Nanobody design against a Saccharopolyspora CdiI domain protein

The target was a CdiI immunity protein domain-containing protein from Saccharopolyspora, possibly a single domain of it.

Target sequence: MRFDSDFEEKVKQAQIKQGWGGALPGPLLVAWESLVEQCECGYGDNFDELMQDFQNRQRIDIVLEDEDLDAHADMARFRECVKSLDDRFKRLQLDEPVFPLEKYPWWESYPLRIGKKGLAEDYLDMFGIRIEIVS

Starting nanobody, numbered sequentially rather than by an antibody scheme: QVQLVESGGGLVQAGGSLRLSCAASGFEGDVIVMHWYRQAPGKEREWVAAIRVDNGATHYADSVKGRFTISRDNAKNTVYLQMNSLKPEDTAVYYCNVFERSMSPGMQSYWGQGTQVTVSS

Folding the sequences together gives this model.
Amino acid sequence: MRFDSDFEEKVKQAQIKQGWGGALPGPLLVAWESLVEQCECGYGDNFDELMQDFQNRQRIDIVLEDEDLDAHADMARFRECVKSLDDRFKRLQLDEPVFPLEKYPWWESYPLRIGKKGLAEDYLDMFGIRIEIVS
Amino acid sequence: QVQLVESGGGLVQAGGSLRLSCAASGFEGDVIVMHWYRQAPGKEREWVAAIRVDNGATHYADSVKGRFTISRDNAKNTVYLQMNSLKPEDTAVYYCNVFERSMSPGMQSYWGQGTQVTVSS
């Protein structure tokens, strides 16, 4: 997926301005898609690793909220790609959050419906929630 | 700097009661869940009970349901474990564990040093 070089630079700067390393918009979408796909098949690692993987979605949110990027021609296409991936991810989530939504992002606040053994054990130990274990 | 200080352990006869406390301080993020774990000699550490800070929901291991009660002080990050009808198999070092949603994205887990509970027959 390709974006204008001006958009790419502004995406990097939006993240740097918020104290993050600057990733390009294409790689951000690939990373989020990769995580969505992993979770659709049953996330293969533990809860701490999943929380680290959500950092890429947090970077996307920084880009989505940046006012300097809001009017850029490429921003509409970027938002559309993010929405498509977010809609896929939301189908994987249970209905009751485990973190307060007024303070924490939605993508990390709901348990996943399925996962591999390590993730499922973590949900049970931390929150008393049973999820479907896939192999 | 995060500090977890457990107290209330000791020697008690079977059928007796103890109340454990864990004073938690120094968090920069939100404390999300507070736990009690225990470890008997030669065994792996096992989960005992949990309480969610936001809504007070509690969960218990089957081996302690109906005998142990986890609670917290609403004004402080202090968690308690009321242990009733104690049995020799409850003998263990009891650990406080806290999950914090840190200032950096993610969860951090902190452990206390433990407090010994010994139940004699």

All structures here were computer models, and the effects on binding were predicted from them rather than measured.

The first variant, D30W + R101K, gave a predicted loss against the starting nanobody. It replaced an acid in CDR1 with a bulky aromatic and kept a positive charge in CDR3. Neither design could be placed reliably on the target, so no contact explained the difference.

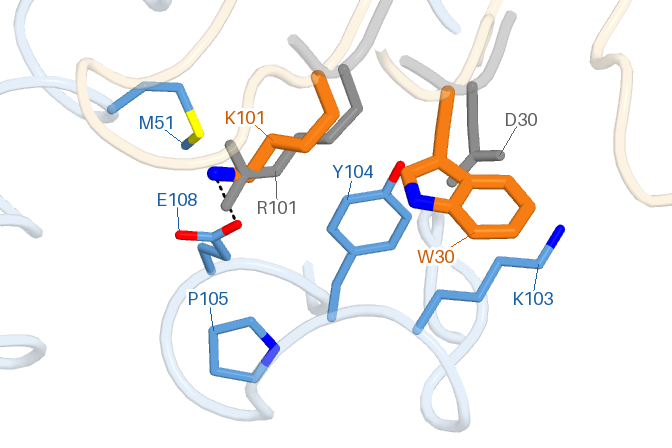
D30W + R101K near target K103, Y104 and E108, with old side chains in gray, new ones in orange and target residues in blue. The close-ups each come from a single predicted structure, whose polar contacts are dashed; the text follows the consensus of the predictions, so the two can differ.

V33Y + F99I left predicted binding about the same. Adding a ring in CDR1 while removing one from CDR3 did not settle how the nanobody docked, and the start remained the running best.

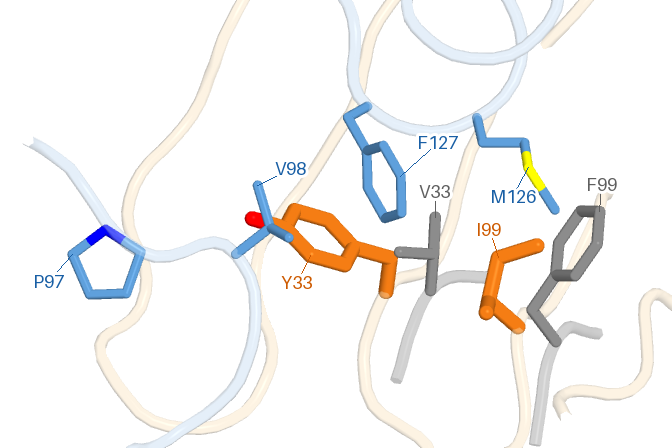
V33Y + F99I with target P97, V98, M126 and F127.

With I32V + V33A, the modelled interaction got weaker. Both edits trimmed hydrophobic side chains in CDR1, but the binding position was too uncertain to say whether any packing was lost.

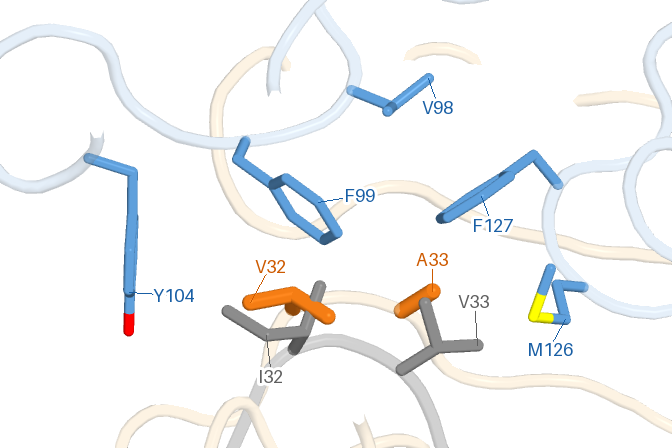
I32V + V33A with target V98, F99, M126 and F127.

I32E + M107W was expected to hurt. It put a charge in place of a CDR1 hydrophobe and a rigid ring in place of a flexible CDR3 methionine, again with no dependable complex to interpret.

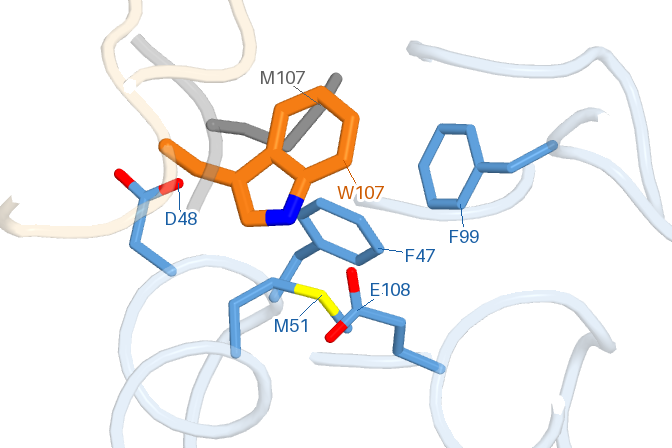
M107W with target F47, D48, M51 and F99.

For V33I + R52G, the predicted effect was neutral. Slightly enlarging the CDR1 residue and removing the CDR2 arginine side chain left the docking unresolved.

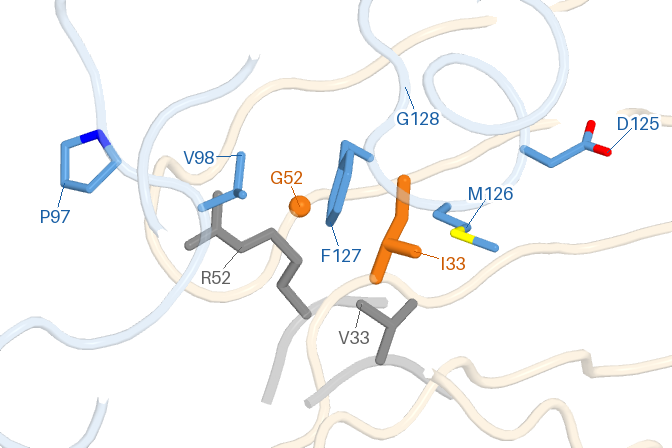
V33I + R52G with target V98, M126 and F127.

V33M + R101I was predicted to weaken binding. The pair lengthened a CDR1 side chain and removed a positive charge from CDR3, but the model was too uncertain to implicate either edit.

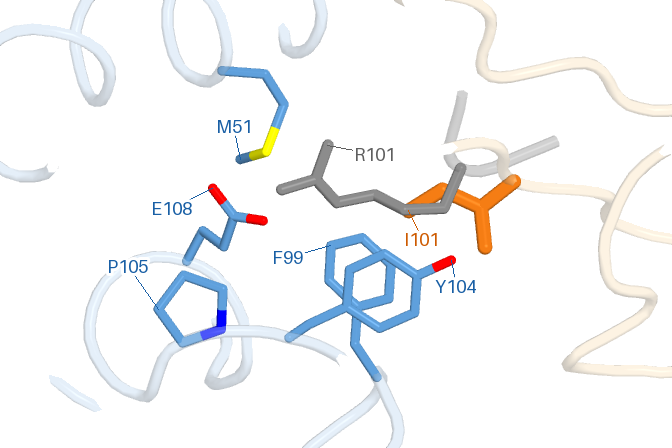
R101I with target F99, Y104 and E108.

I32R + R101H also brought a predicted loss. CDR1 gained a charge and CDR3 took a shorter, mostly neutral side chain. There were still no trustworthy contacts, and the starting sequence stood.

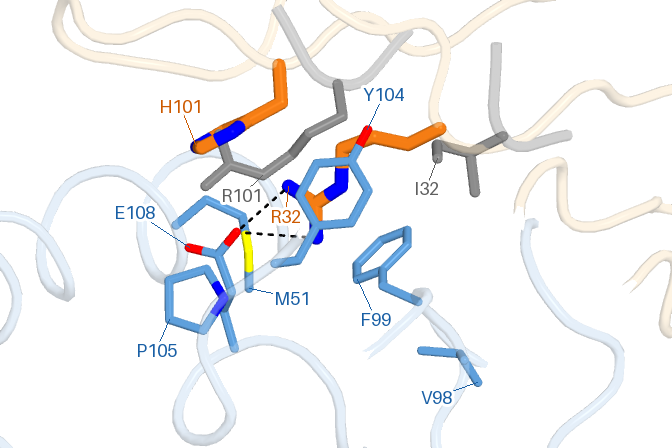
I32R + R101H with target V98, F99, Y104 and E108.

R52I + F99Y produced a large predicted gain and became the running best. The nanobody now docked with confidence, with I52 in CDR2 against target V98 and F127, and Y99 in CDR3 against target M126. A branched hydrophobe plausibly suited that nonpolar patch better than a charged arginine. The earlier glycine, which offered nothing to pack with, had brought no gain alongside V33I. Still, the two edits came together, and neither could take sole credit.

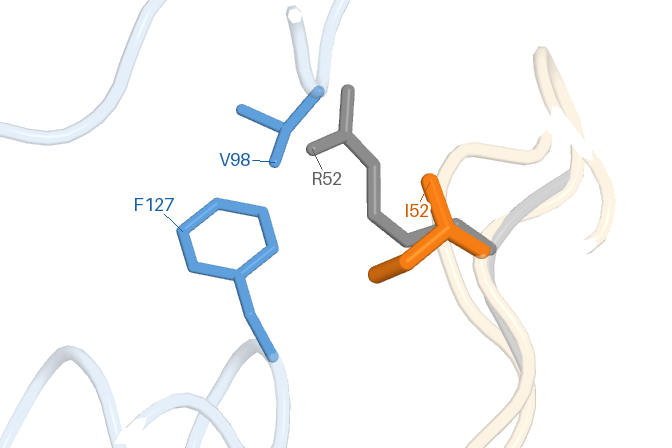
R52I with target V98 and F127, the old binder laid onto the new pose.

The predicted effect of A50Y was negative. In CDR2, alanine had only grazed target F127 and G128, whereas tyrosine packed on both and hydrogen bonded to the F127 backbone. Binder Y99, P105 and M107 also gained contacts, with target D125, Q52 and D48 respectively. However, binder H35 and I52 lost target F127, and framework W47 lost target G128. The large ring seemed to displace neighbours that were worth more than it added.

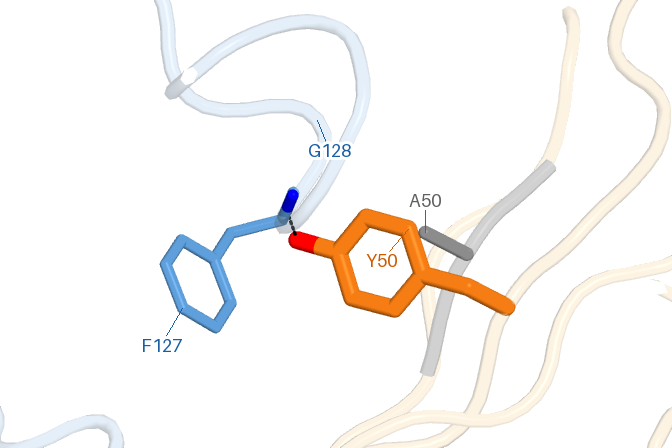
A50Y with target F127 and G128.

Y99L made no appreciable predicted difference. Leucine rested on target M126 as tyrosine had, although binder H35 and M107 came away from target F127. This suggested that the position needed hydrophobic bulk more than a ring or hydroxyl. Tyrosine was retained.

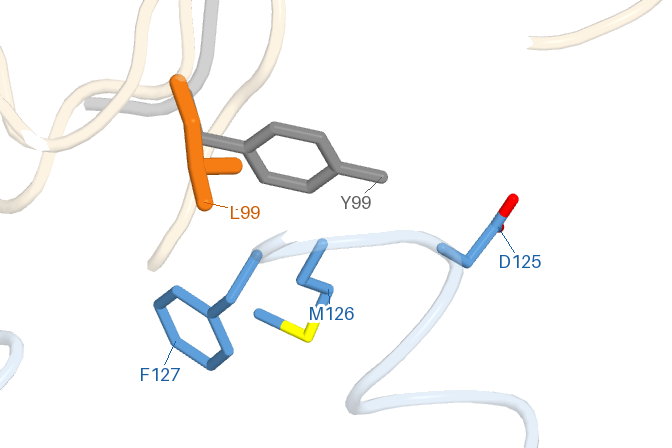
Y99L with target D125, M126 and F127.

The modelled interaction held steady with H59N. In CDR2, histidine had lain against target G128 and I129, while asparagine hydrogen bonded to the G128 backbone instead. Binder I52 exchanged target F127 for I129. These trades apparently cancelled, and histidine stayed.

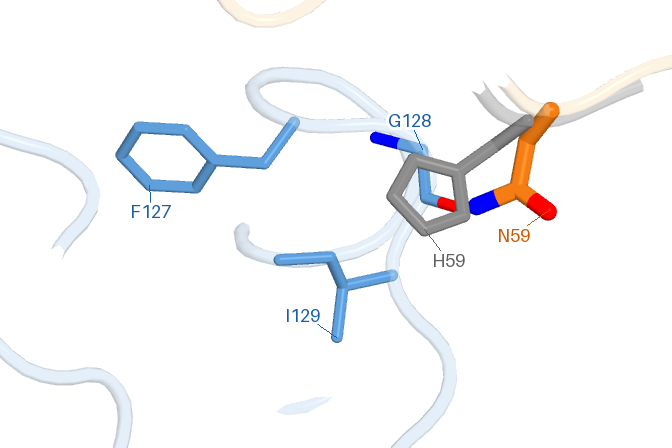
H59N with target F127, G128 and I129.

P105G was predicted to strengthen binding and was carried forward. The CDR3 proline had packed on target M51, which glycine scarcely reached, while binder Y99 picked up target D125. Reduced contact at the edited site did not itself explain a gain. Replacing a rigid proline may have let the loop settle more favorably.

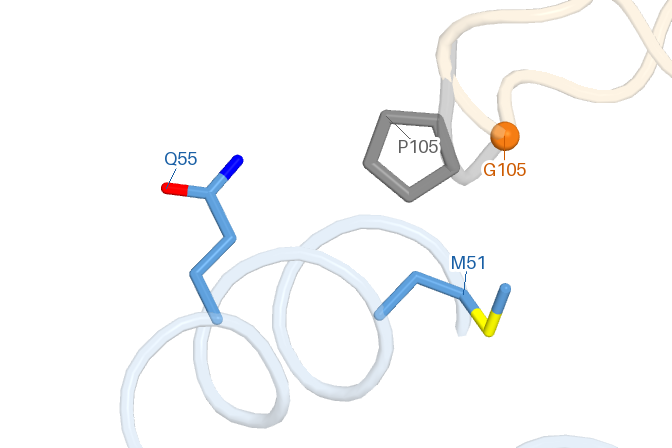
P105G with target M51 and Q55.

I32M + G105H came out as a predicted loss. In CDR1, methionine kept isoleucine's contact with target F99 and reached target P100 and Y104, and binder V33 gained target M126. The CDR3 histidine made no lasting contact with the target. The broader packing did not account for the outcome. Losing glycine's backbone freedom or ordering a flexible methionine might have been costly, but the pair could not be separated.

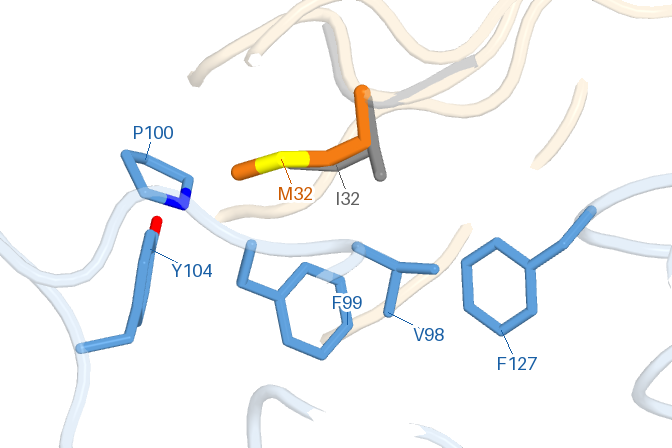
I32M with target F99, P100 and Y104.

With D54V + S109D, the modelled interaction got stronger, giving a new running best. The CDR2 aspartate had touched target P100 and sat near the like charge of target E102. Valine removed that pairing and packed along target V98, F99 and P100. Binder position 109 in CDR3 had no consistent target contact before or after. Less repulsion and better nonpolar packing were the likeliest explanation, although D54V was never tested alone.

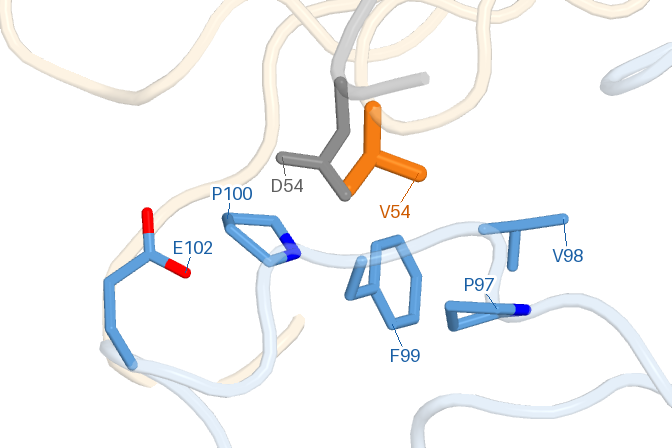
D54V with target V98, F99, P100 and E102.

V33A + G106R was expected to help, and both edits were kept. Alanine in CDR1 still packed on target F127, as valine had. In CDR3, glycine had made no stable contact, whereas arginine formed a salt bridge with target D48. That charge pair offered a reasonable explanation, though the smaller residue at binder position 33 may also have contributed.

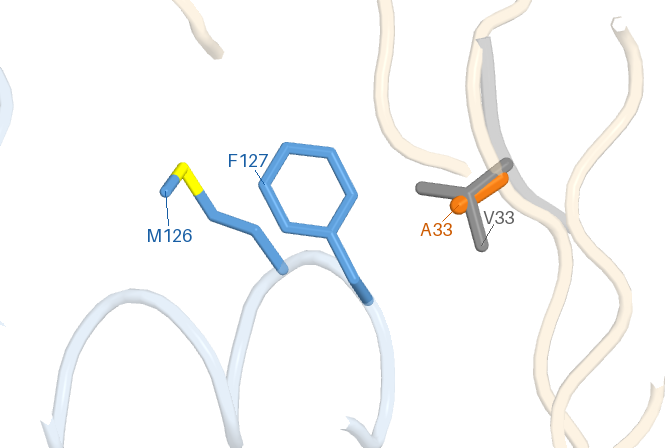
V33A with target M126 and F127.

V54T + Y99F was predicted neither to strengthen nor to weaken binding, and was not adopted. Threonine, similar in shape to valine, kept target V98 and F99, exchanged P100 for P97 and hydrogen bonded to the V98 backbone. Binder N55 gained contact with target E96. Phenylalanine covered target D125 and M126 just as tyrosine had, again suggesting that the hydroxyl was dispensable.

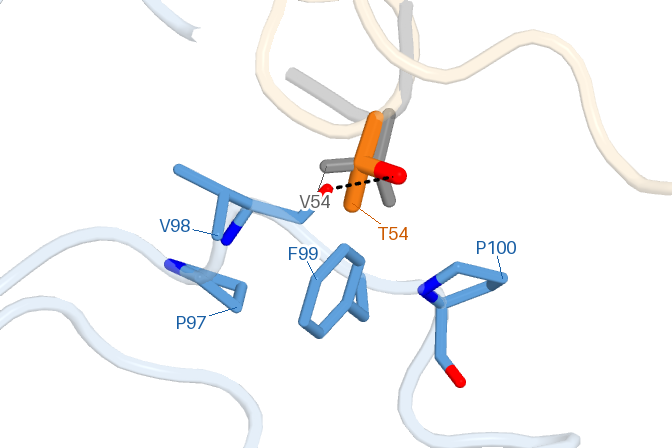
V54T with target P97, V98, F99 and P100.

A50L + R101I had a negative predicted effect. Leucine pressed on target F127, which alanine had only brushed, and binder H35 lost that residue, as it had with A50Y. Isoleucine preserved arginine's packing on target F99 and Y104 but could not keep the salt bridge to target E108. Binder D30 also lost its packing on target K103, and binder N55 its hydrogen bond to the target P97 backbone. Crowding and the missing charge pair were both plausible causes.

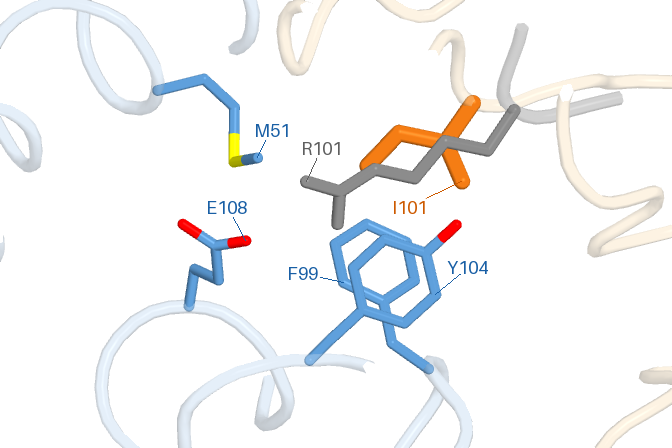
R101I with target F99, Y104 and E108.

The overall best design carried V33A + R52I + D54V + F99Y + P105G + G106R + S109D. It had a confidently modelled interface and a large predicted gain over the start.

Final nanobody: QVQLVESGGGLVQAGGSLRLSCAASGFEGDVIAMHWYRQAPGKEREWVAAIIVVNGATHYADSVKGRFTISRDNAKNTVYLQMNSLKPEDTAVYYCNVYERSMSGRMQDYWGQGTQVTVSS

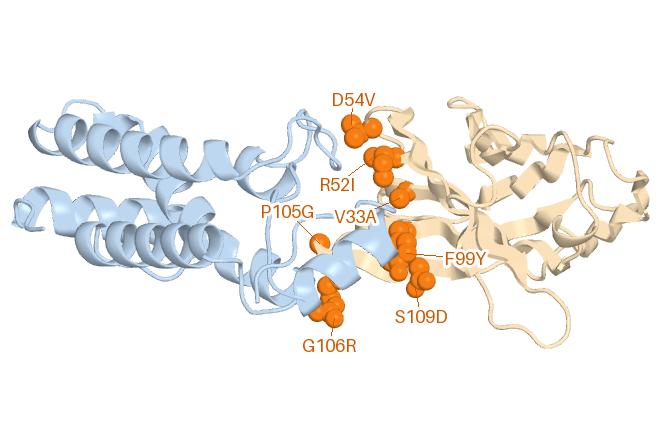
The final complex, with the target in pale blue, the binder in pale orange and side chains that differ from the start as orange spheres.

The predictions favored a hydrophobic centre built around target V98, F99, M126 and F127. Binder I32, A33, I52 and M107 surrounded target F127, with I32 and M107 also reaching target F99. A branched hydrophobe suited binder position 52, and a small uncharged valine or threonine suited 54. Binder position 99 appeared to need a sizeable hydrophobe against target M126, with tyrosine, leucine and phenylalanine all tolerated. Binder H35 and N55 supplied hydrogen bonds to the target backbone, while W47 and H59 covered target G128.

Around that centre, the favored design matched charges: binder D30 with target K103, binder R101 with target E108, and binder R106 with target D48. Every variant that replaced R101 was a predicted loss, though each carried a second edit. The models preferred alanine at binder position 50 and glycine at 105, and argued against bulk at 50, proline at 105 and probably an acid at 54 beside target E102. Added contacts were not enough for a predicted gain when they came at the expense of the existing packing around target F127.